Redesigning a minibinder against TssL

The target was the long form of the type VI secretion system protein TssL from Rhizobium ruizarguesonis.

Target sequence, possibly a single domain: PPPPQQVKTPSRPDNLLAFLQPEVEKKLVTLSDSNGRLLVRISNSGLFATGSAEVSQKFHDLLQRIGGALAAENFRAVVVGYTDNVPIRTVQFPSNWHLSEARAKAVGEILSSFTGPGAILTEGRADTDPITANDTPEGREMNRRTEILVLTDPSERLNDAGLTTPRQAEMPDEPTVPAAGGGSR

Starting minibinder sequence: MPDLDKLTDLELFMMVAGLIKQLPEEVRAEYRDILFREAGNNPELMKEMIEEYSVEVEEARRQ

The predicted pose of the binder on its target:
Amino acid sequence: PPPPQQVKTPSRPDNLLAFLQPEVEKKLVTLSDSNGRLLVRISNSGLFATGSAEVSQKFHDLLQRIGGALAAENFRAVVVGYTDNVPIRTVQFPSNWHLSEARAKAVGEILSSFTGPGAILTEGRADTDPITANDTPEGREMNRRTEILVLTDPSERLNDAGLTTPRQAEMPDEPTVPAAGGGSR
Amino acid sequence: MPDLDKLTDLELFMMVAGLIKQLPEEVRAEYRDILFREAGNNPELMKEMIEEYSVEVEEARRQ
Repeated sequence: PPPPQQVKTPSRPDNLLAFLQPEVEKKLVTLSDSNGRLLVRISNSGLFATGSAEVSQKFHDLLQRIGGALAAENFRAVVVGYTDNVPIRTVQFPSNWHLSEARAKAVGEILSSFTGPGAILTEGRADTDPITANDTPEGREMNRRTEILVLTDPSERLNDAGLTTPRQAEMPDEPTVPAAGGGSR
Repeated sequence: MPDLDKLTDLELFMMVAGLIKQLPEEVRAEYRDILFREAGNNPELMKEMIEEYSVEVEEARRQ
């Protein structure tokens, strides 16, 4: 009988993993592969200045290489922006939701310049889904990140990924009265 | 053909990827594997692939 579904079969994520190894070795990204999806995680430190959604020049080469690879493979992706739990409120970014959304959009624009419209969805998720506790500076640094979820199965739709469900559209949970000035950056 | 020595690595990568899409389907998977796993970080190999695949694409179009 054929091997069970747990037999390791070569997949398209393996090509992308191989292509991005120089950036992994430089510690610019971390990569994980699960269930035919590739997660590309980039620390916001260095990618953006504090409180800014402008992508620093140092990371344009990385993002362009990712965009080119997505286009060459005809992959779709979701860009998700995250903050730590320290609230911000500025005129430009009234909440961590606005900041994380703007950051995801800035990264997504670079990627979609290669893939074309429709292949890239962007979402800000503020301080939801922390990857570690927010009670140390190191933990907050890890949580301040941008993730690119690469969908390698062409039959998988973006909203079926679970990361990009329309939580923003139905529940903009923006703080209207921030506790204090300053915040995550 | 443009001067390949003036192109960035990413421009070379995108040229190879585009040429592969113009080749017969039966060779595309193998050539994509080579591009991503070996050539995509090797500009000299990408230049060789561009030269070779451009001829192959041109030959396919003349038939």

Every structure and outcome described here was computed, and none was measured in a laboratory.

The first round changed the binder's L to Q at position 10 and G to L at position 40, and the pair was predicted to weaken binding greatly. L10, in the first helix, had rested against target Q64 and F114, while G40, in a loop, had only grazed target F19 and R65. The variant could not be placed on the target with confidence. A polar amide may have been a poor replacement for a hydrophobic contact, or leucine may have crowded a loop suited to glycine. The starting design was kept.

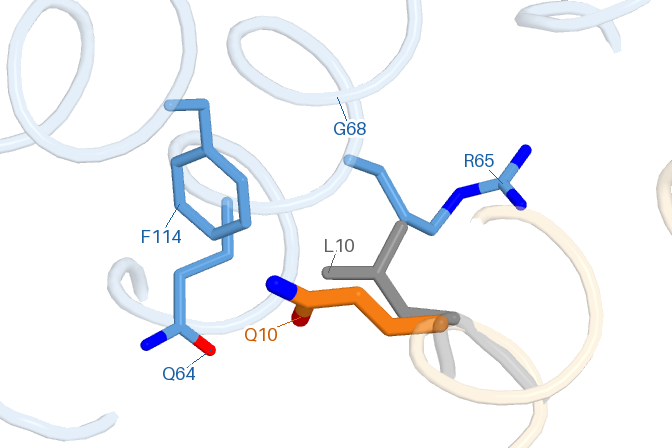
L to Q at binder position 10, overlaid on the earlier pose, with the old side chain gray, the new one orange and target Q64, R65, G68 and F114 blue. Throughout, dashed lines are the polar contacts of just the one model drawn; only those that persist from model to model count as bonds in the text.

Round two combined L to I at position 10, D to S at position 33 and S to A at position 54. The modelled interface improved. I10 lay against target Q64 and F114 just as leucine had. In the second helix, D33 had hydrogen-bonded to target N15, whereas S33 only brushed target P10 and N15. Position 54, in the third helix, had no consistent contact before or after. Elsewhere, binder R37 stopped packing against target N15, and binder N41 lost its hydrogen bond to the backbone of target F19. These contacts did not explain the gain, and no one substitution could be credited. All three were carried forward in the best design so far.

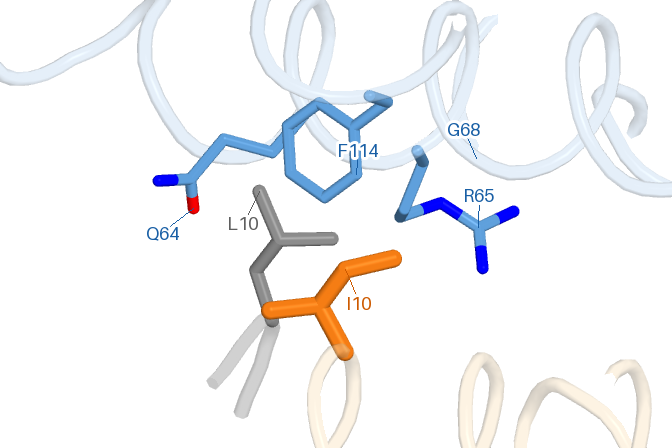
L to I at binder position 10, beside target Q64, R65, G68 and F114.

In round three, F to K at position 13 and R to K at position 37 were predicted to be very harmful. F13, in the first helix, had covered target F19, G68, A69 and A72, a nonpolar patch with little to compensate a buried charge. R37, in the second helix, had hydrogen-bonded to the backbone of target D14 and leaned on target A18. No reliable pose emerged for the variant. Lysine at position 13 was the more drastic chemical change and the likelier cause, although it was not tested alone. Both substitutions were dropped.

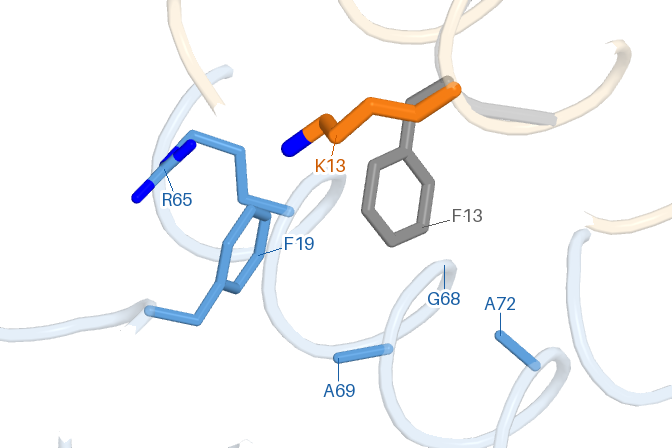
F to K at binder position 13, overlaid on the earlier pose near target F19, G68, A69 and A72.

Round four introduced F to M at position 36 and E to M at position 52, which together were predicted to be harmless but brought no clear gain. F36, in the second helix, had touched target N15, F19, A69, A72 and E73. M36 kept N15, F19 and A69 and reached L16, but gave up A72 and E73. Meanwhile, binder R32 gained packing against target E73, and binder R37 against target D14. Position 52, in the third helix, made no lasting contact in either form. A flexible hydrophobic chain apparently could stand in for the ring, but the best design so far stayed as it was.

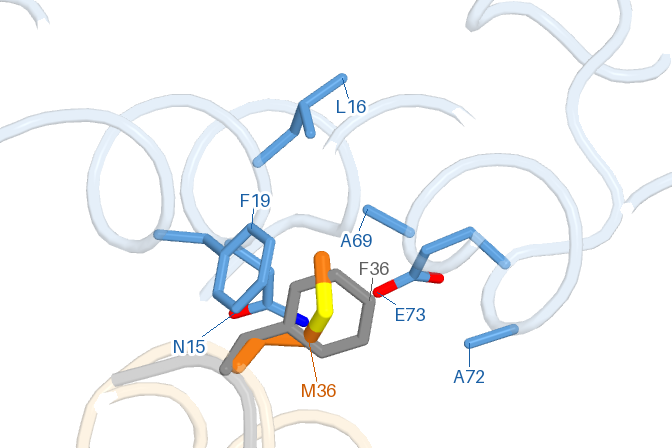
F to M at binder position 36, among target N15, L16, F19, A69, A72 and E73.

With F to H at position 13 and R to Q at position 32 in round five, the modelled interface deteriorated severely. Histidine retained a ring, but offered a smaller, more polar one to the patch around target F19 and A69. R32, in the second helix, had formed a salt bridge with target E73 while lying close to the like charge of target R12, and glutamine would have removed both attraction and repulsion. With no dependable pose, the effects could not be separated, and the variant was discarded.

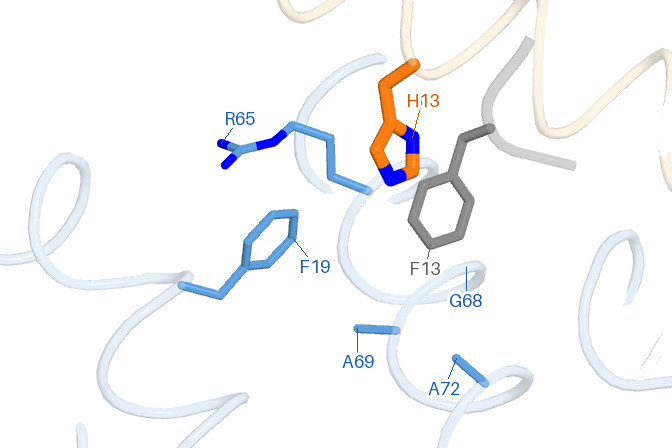
F to H at binder position 13, facing target F19, G68, A69 and A72.

Round six tried F to M at position 36, R to D at position 37 and E to M at position 52. This variant was predicted to bind far more weakly and was set aside. It differed from the round four variant only at position 37, which isolated aspartate as the damaging change in that background. Although the new pose was uncertain, the old one suggested a reason. R37 had reached the backbone of target D14, whereas a short acidic side chain could not donate that hydrogen bond and might have been repelled by D14 itself.

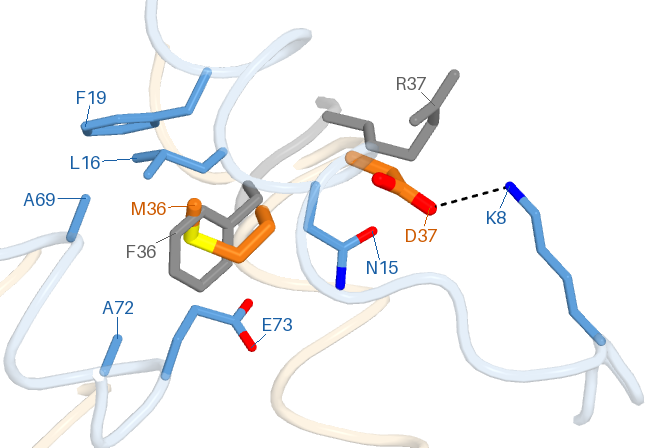
F to M at binder position 36 and R to D at position 37, with target K8, N15, F19, A69 and E73.

The substitutions of round seven, F to K at position 13 and K to S at position 21, were predicted to diminish binding sharply. K21, in the first helix, had hydrogen-bonded to the backbone of target A71 and lain along target A72, and serine was probably too short to do the same. The complex was left poorly defined, as in round three. Two such results with different accompanying changes added to the suspicion that the nonpolar patch did not accept lysine at position 13. Neither substitution was retained.

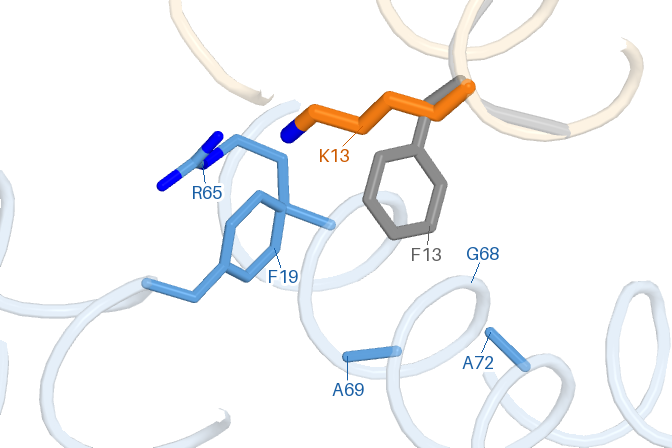
F to K at binder position 13, superimposed on the earlier pose with target F19, R65, G68, A69 and A72.

Round eight exchanged M to F at position 14 and E to D at position 30, and predicted binding weakened greatly. M14, in the first helix, had fitted against target G68 and F114, whereas E30, in the second, had no regular partner on the target. The variant had no convincing placement and was not kept. Glycine leaves room for a neighboring helix to approach closely, and a rigid ring may have failed to fit where methionine could bend, though a contribution from position 30 remained possible.

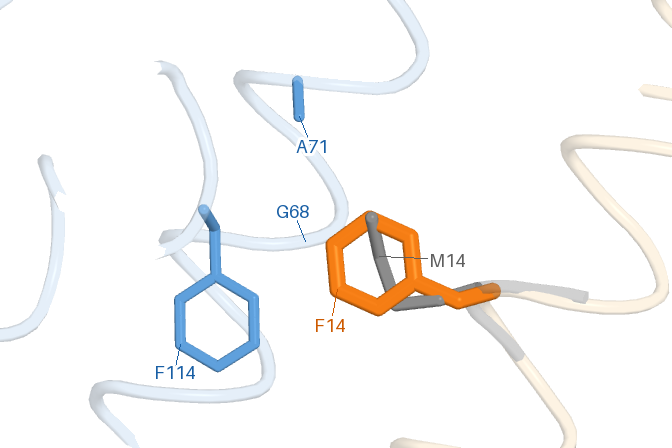
M to F at binder position 14, near target G68, A71 and F114.

In round nine, E to M at position 30 and Y to H at position 31 were predicted to be harmful. Neither of these second-helix positions touched the target consistently before or after, so the contacts offered no explanation. The round two design remained the best design so far.

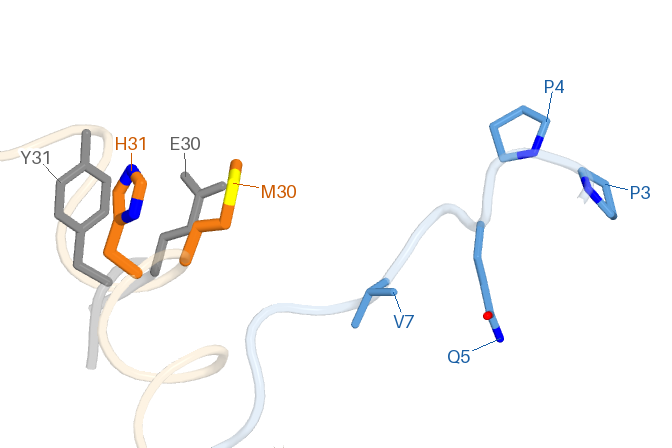
E to M at binder position 30 and Y to H at position 31, with target P3, P4, Q5 and V7.

Round ten paired A to F at position 17 with E to W at position 52. The modelled interface deteriorated badly, leaving no trustworthy pose. A17, in the first helix, had sat directly against target A72, and such a meeting of small side chains probably left little space for a phenyl ring. Position 52 had made no steady contact and had accepted methionine in round four, making it the weaker suspect, although tryptophan was bulkier. The pair was abandoned.

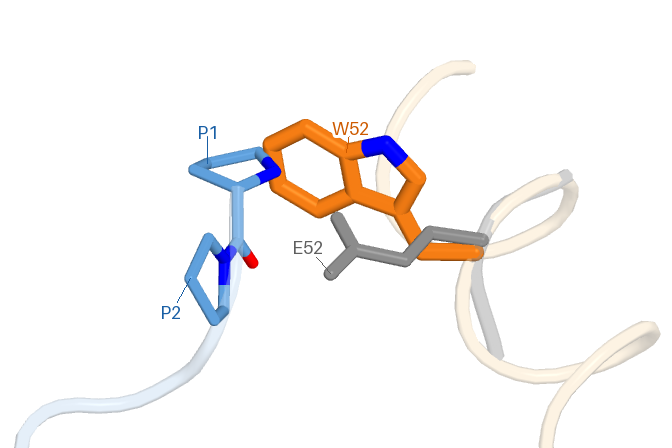
E to W at binder position 52, overlaid on the earlier pose with target P1 and P2.

In round eleven, R to M at position 32 and R to Q at position 37 were predicted to boost binding. M32 only lightly touched target N15, A72 and E73, so the salt bridge to E73 was gone, but so was the positive charge near target R12. Q37 still rested on target A18, and it hydrogen-bonded to target N15 in place of the D14 backbone. Binder K21 gained a hydrogen bond to the backbone of target A72, while binder F13 lost contact with target G68. Relief of repulsion and the rearranged hydrogen bonds may have outweighed the losses, but neither substitution was tested alone. Both passed into the new best design so far.

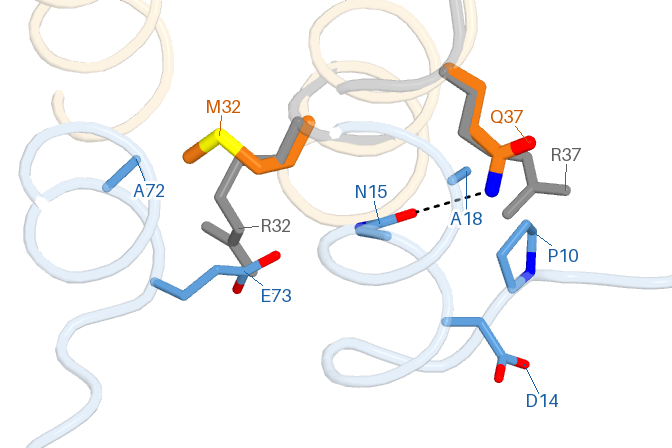
R to M at binder position 32 and R to Q at position 37, with target D14, N15, A18, A72 and E73.

Round twelve brought I to W at position 10 and N to E at position 41, a combination predicted to diminish binding greatly. I10 had fitted against target Q64 and F114, and N41, in a loop, had hydrogen-bonded to target R65. Glutamate might in principle have paired with that arginine, but there was no credible pose to support the idea. Tryptophan may have been too large for its site, or the longer, charged residue may have disturbed the loop. Neither was adopted.

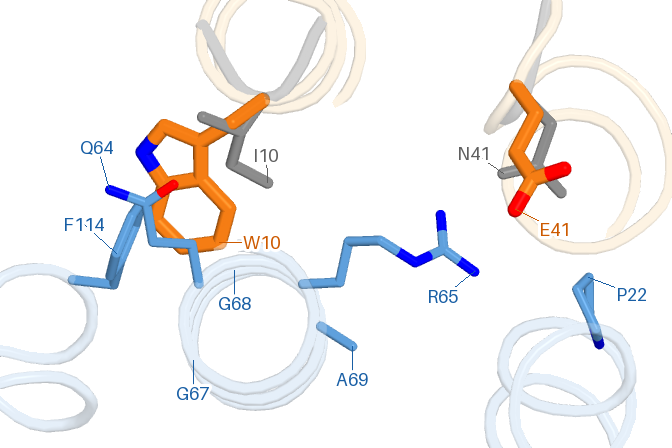
I to W at binder position 10 and N to E at position 41, overlaid on the earlier pose near target P22, Q64, R65 and F114.

After K to R at position 21 and F to W at position 36 in round thirteen, the binder was predicted to bind much more weakly. K21 had lain against target A72 and hydrogen-bonded to target N74 and the backbones of A71 and A72. F36 had occupied the surface between target N15, F19, A69, A72 and E73. Both substitutions preserved chemical class, yet the variant's placement became uncertain and it was rejected. Shape probably mattered, since arginine presents its hydrogen-bond donors differently and tryptophan needs more room.

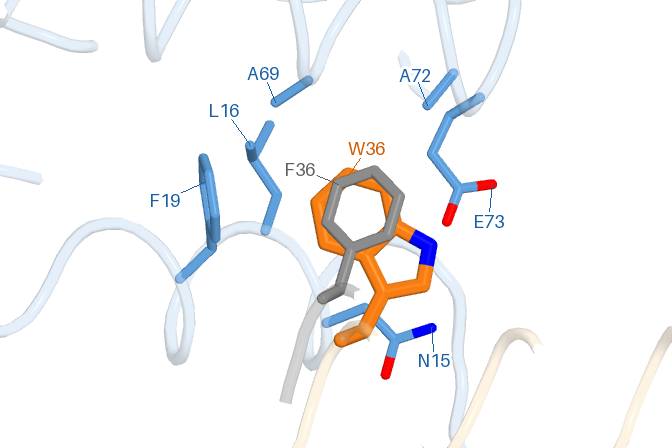
F to W at binder position 36, beside target N15, L16, F19, A69, A72 and E73.

Round fourteen tested S to I at position 33 and F to Y at position 36. Together they were predicted to be highly harmful. S33 had only skimmed target N15, and isoleucine added branched bulk there. Tyrosine added a hydroxyl to a ring that had nestled against target F19, A69 and A72, where it might have lacked space or a hydrogen-bond partner. No well-defined complex was available to distinguish these explanations, and the best design so far was unchanged.

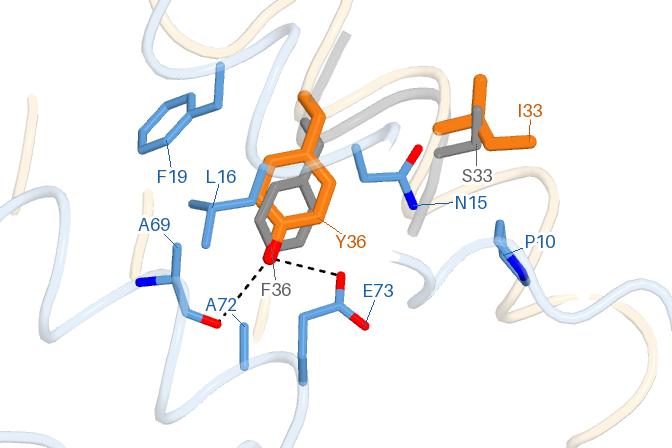
S to I at binder position 33 and F to Y at position 36, with target P10, N15, F19, A69 and A72.

In round fifteen, I to W at position 10 and F to M at position 13 were predicted to weaken binding drastically. I10 had met target Q64 and F114, and F13 had met target F19, A69 and A72. Both replacements were hydrophobic, but no secure pose resulted and neither was kept. Tryptophan at position 10 had now appeared in two large losses, consistent with crowding, so this round could not show whether methionine alone would have served at position 13.

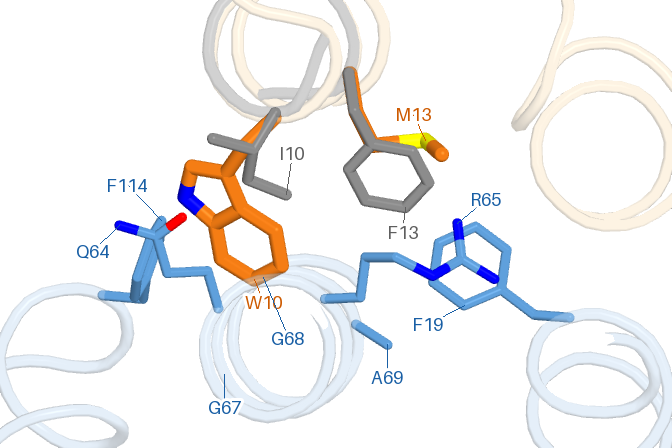
I to W at binder position 10 and F to M at position 13, overlaid on the earlier pose near target F19, Q64, A69 and F114.

The best design overall came from round eleven. It carried L to I at position 10, R to M at position 32, D to S at position 33, R to Q at position 37 and S to A at position 54. Its interface was modelled with confidence, and it was predicted to bind much more tightly than the starting design.

Final sequence: MPDLDKLTDIELFMMVAGLIKQLPEEVRAEYMSILFQEAGNNPELMKEMIEEYAVEVEEARRQ

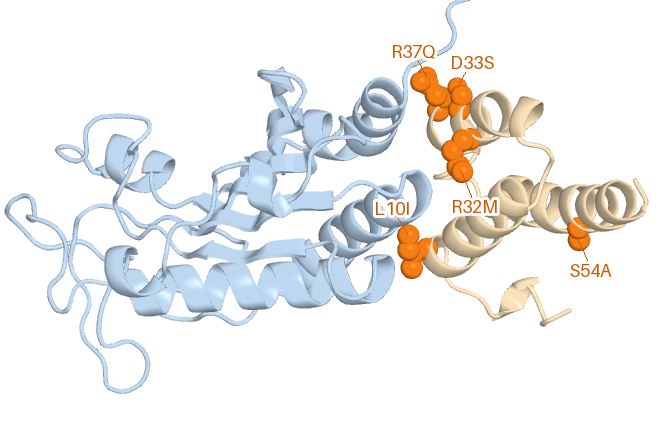
The final complex, with the target pale blue, the binder pale orange and the side chains that differ from the start as orange spheres.

Taken together, the predictions favored a binder whose first two helices laid closely fitting hydrophobic side chains over target F19, G68, A69, A72 and F114. That meant a medium aliphatic residue at binder position 10, phenylalanine at 13, flexible methionine at 14, a small residue at 17 and phenylalanine at 36, where methionine also appeared acceptable. Around this core they favored hydrogen bonds from binder K21 to target A71, A72 and N74, from binder Q37 to target N15, and from binder N41 to target R65, along with uncharged residues at binder positions 32 and 33.

The clearest thing to avoid was aspartate at binder position 37. The predictions also disfavored variants with polar or charged residues at 10 or 13, added bulk at 10, 14, 17 or 36, or replacements for K21, G40 or N41, although each of those warnings rested on substitutions made in pairs.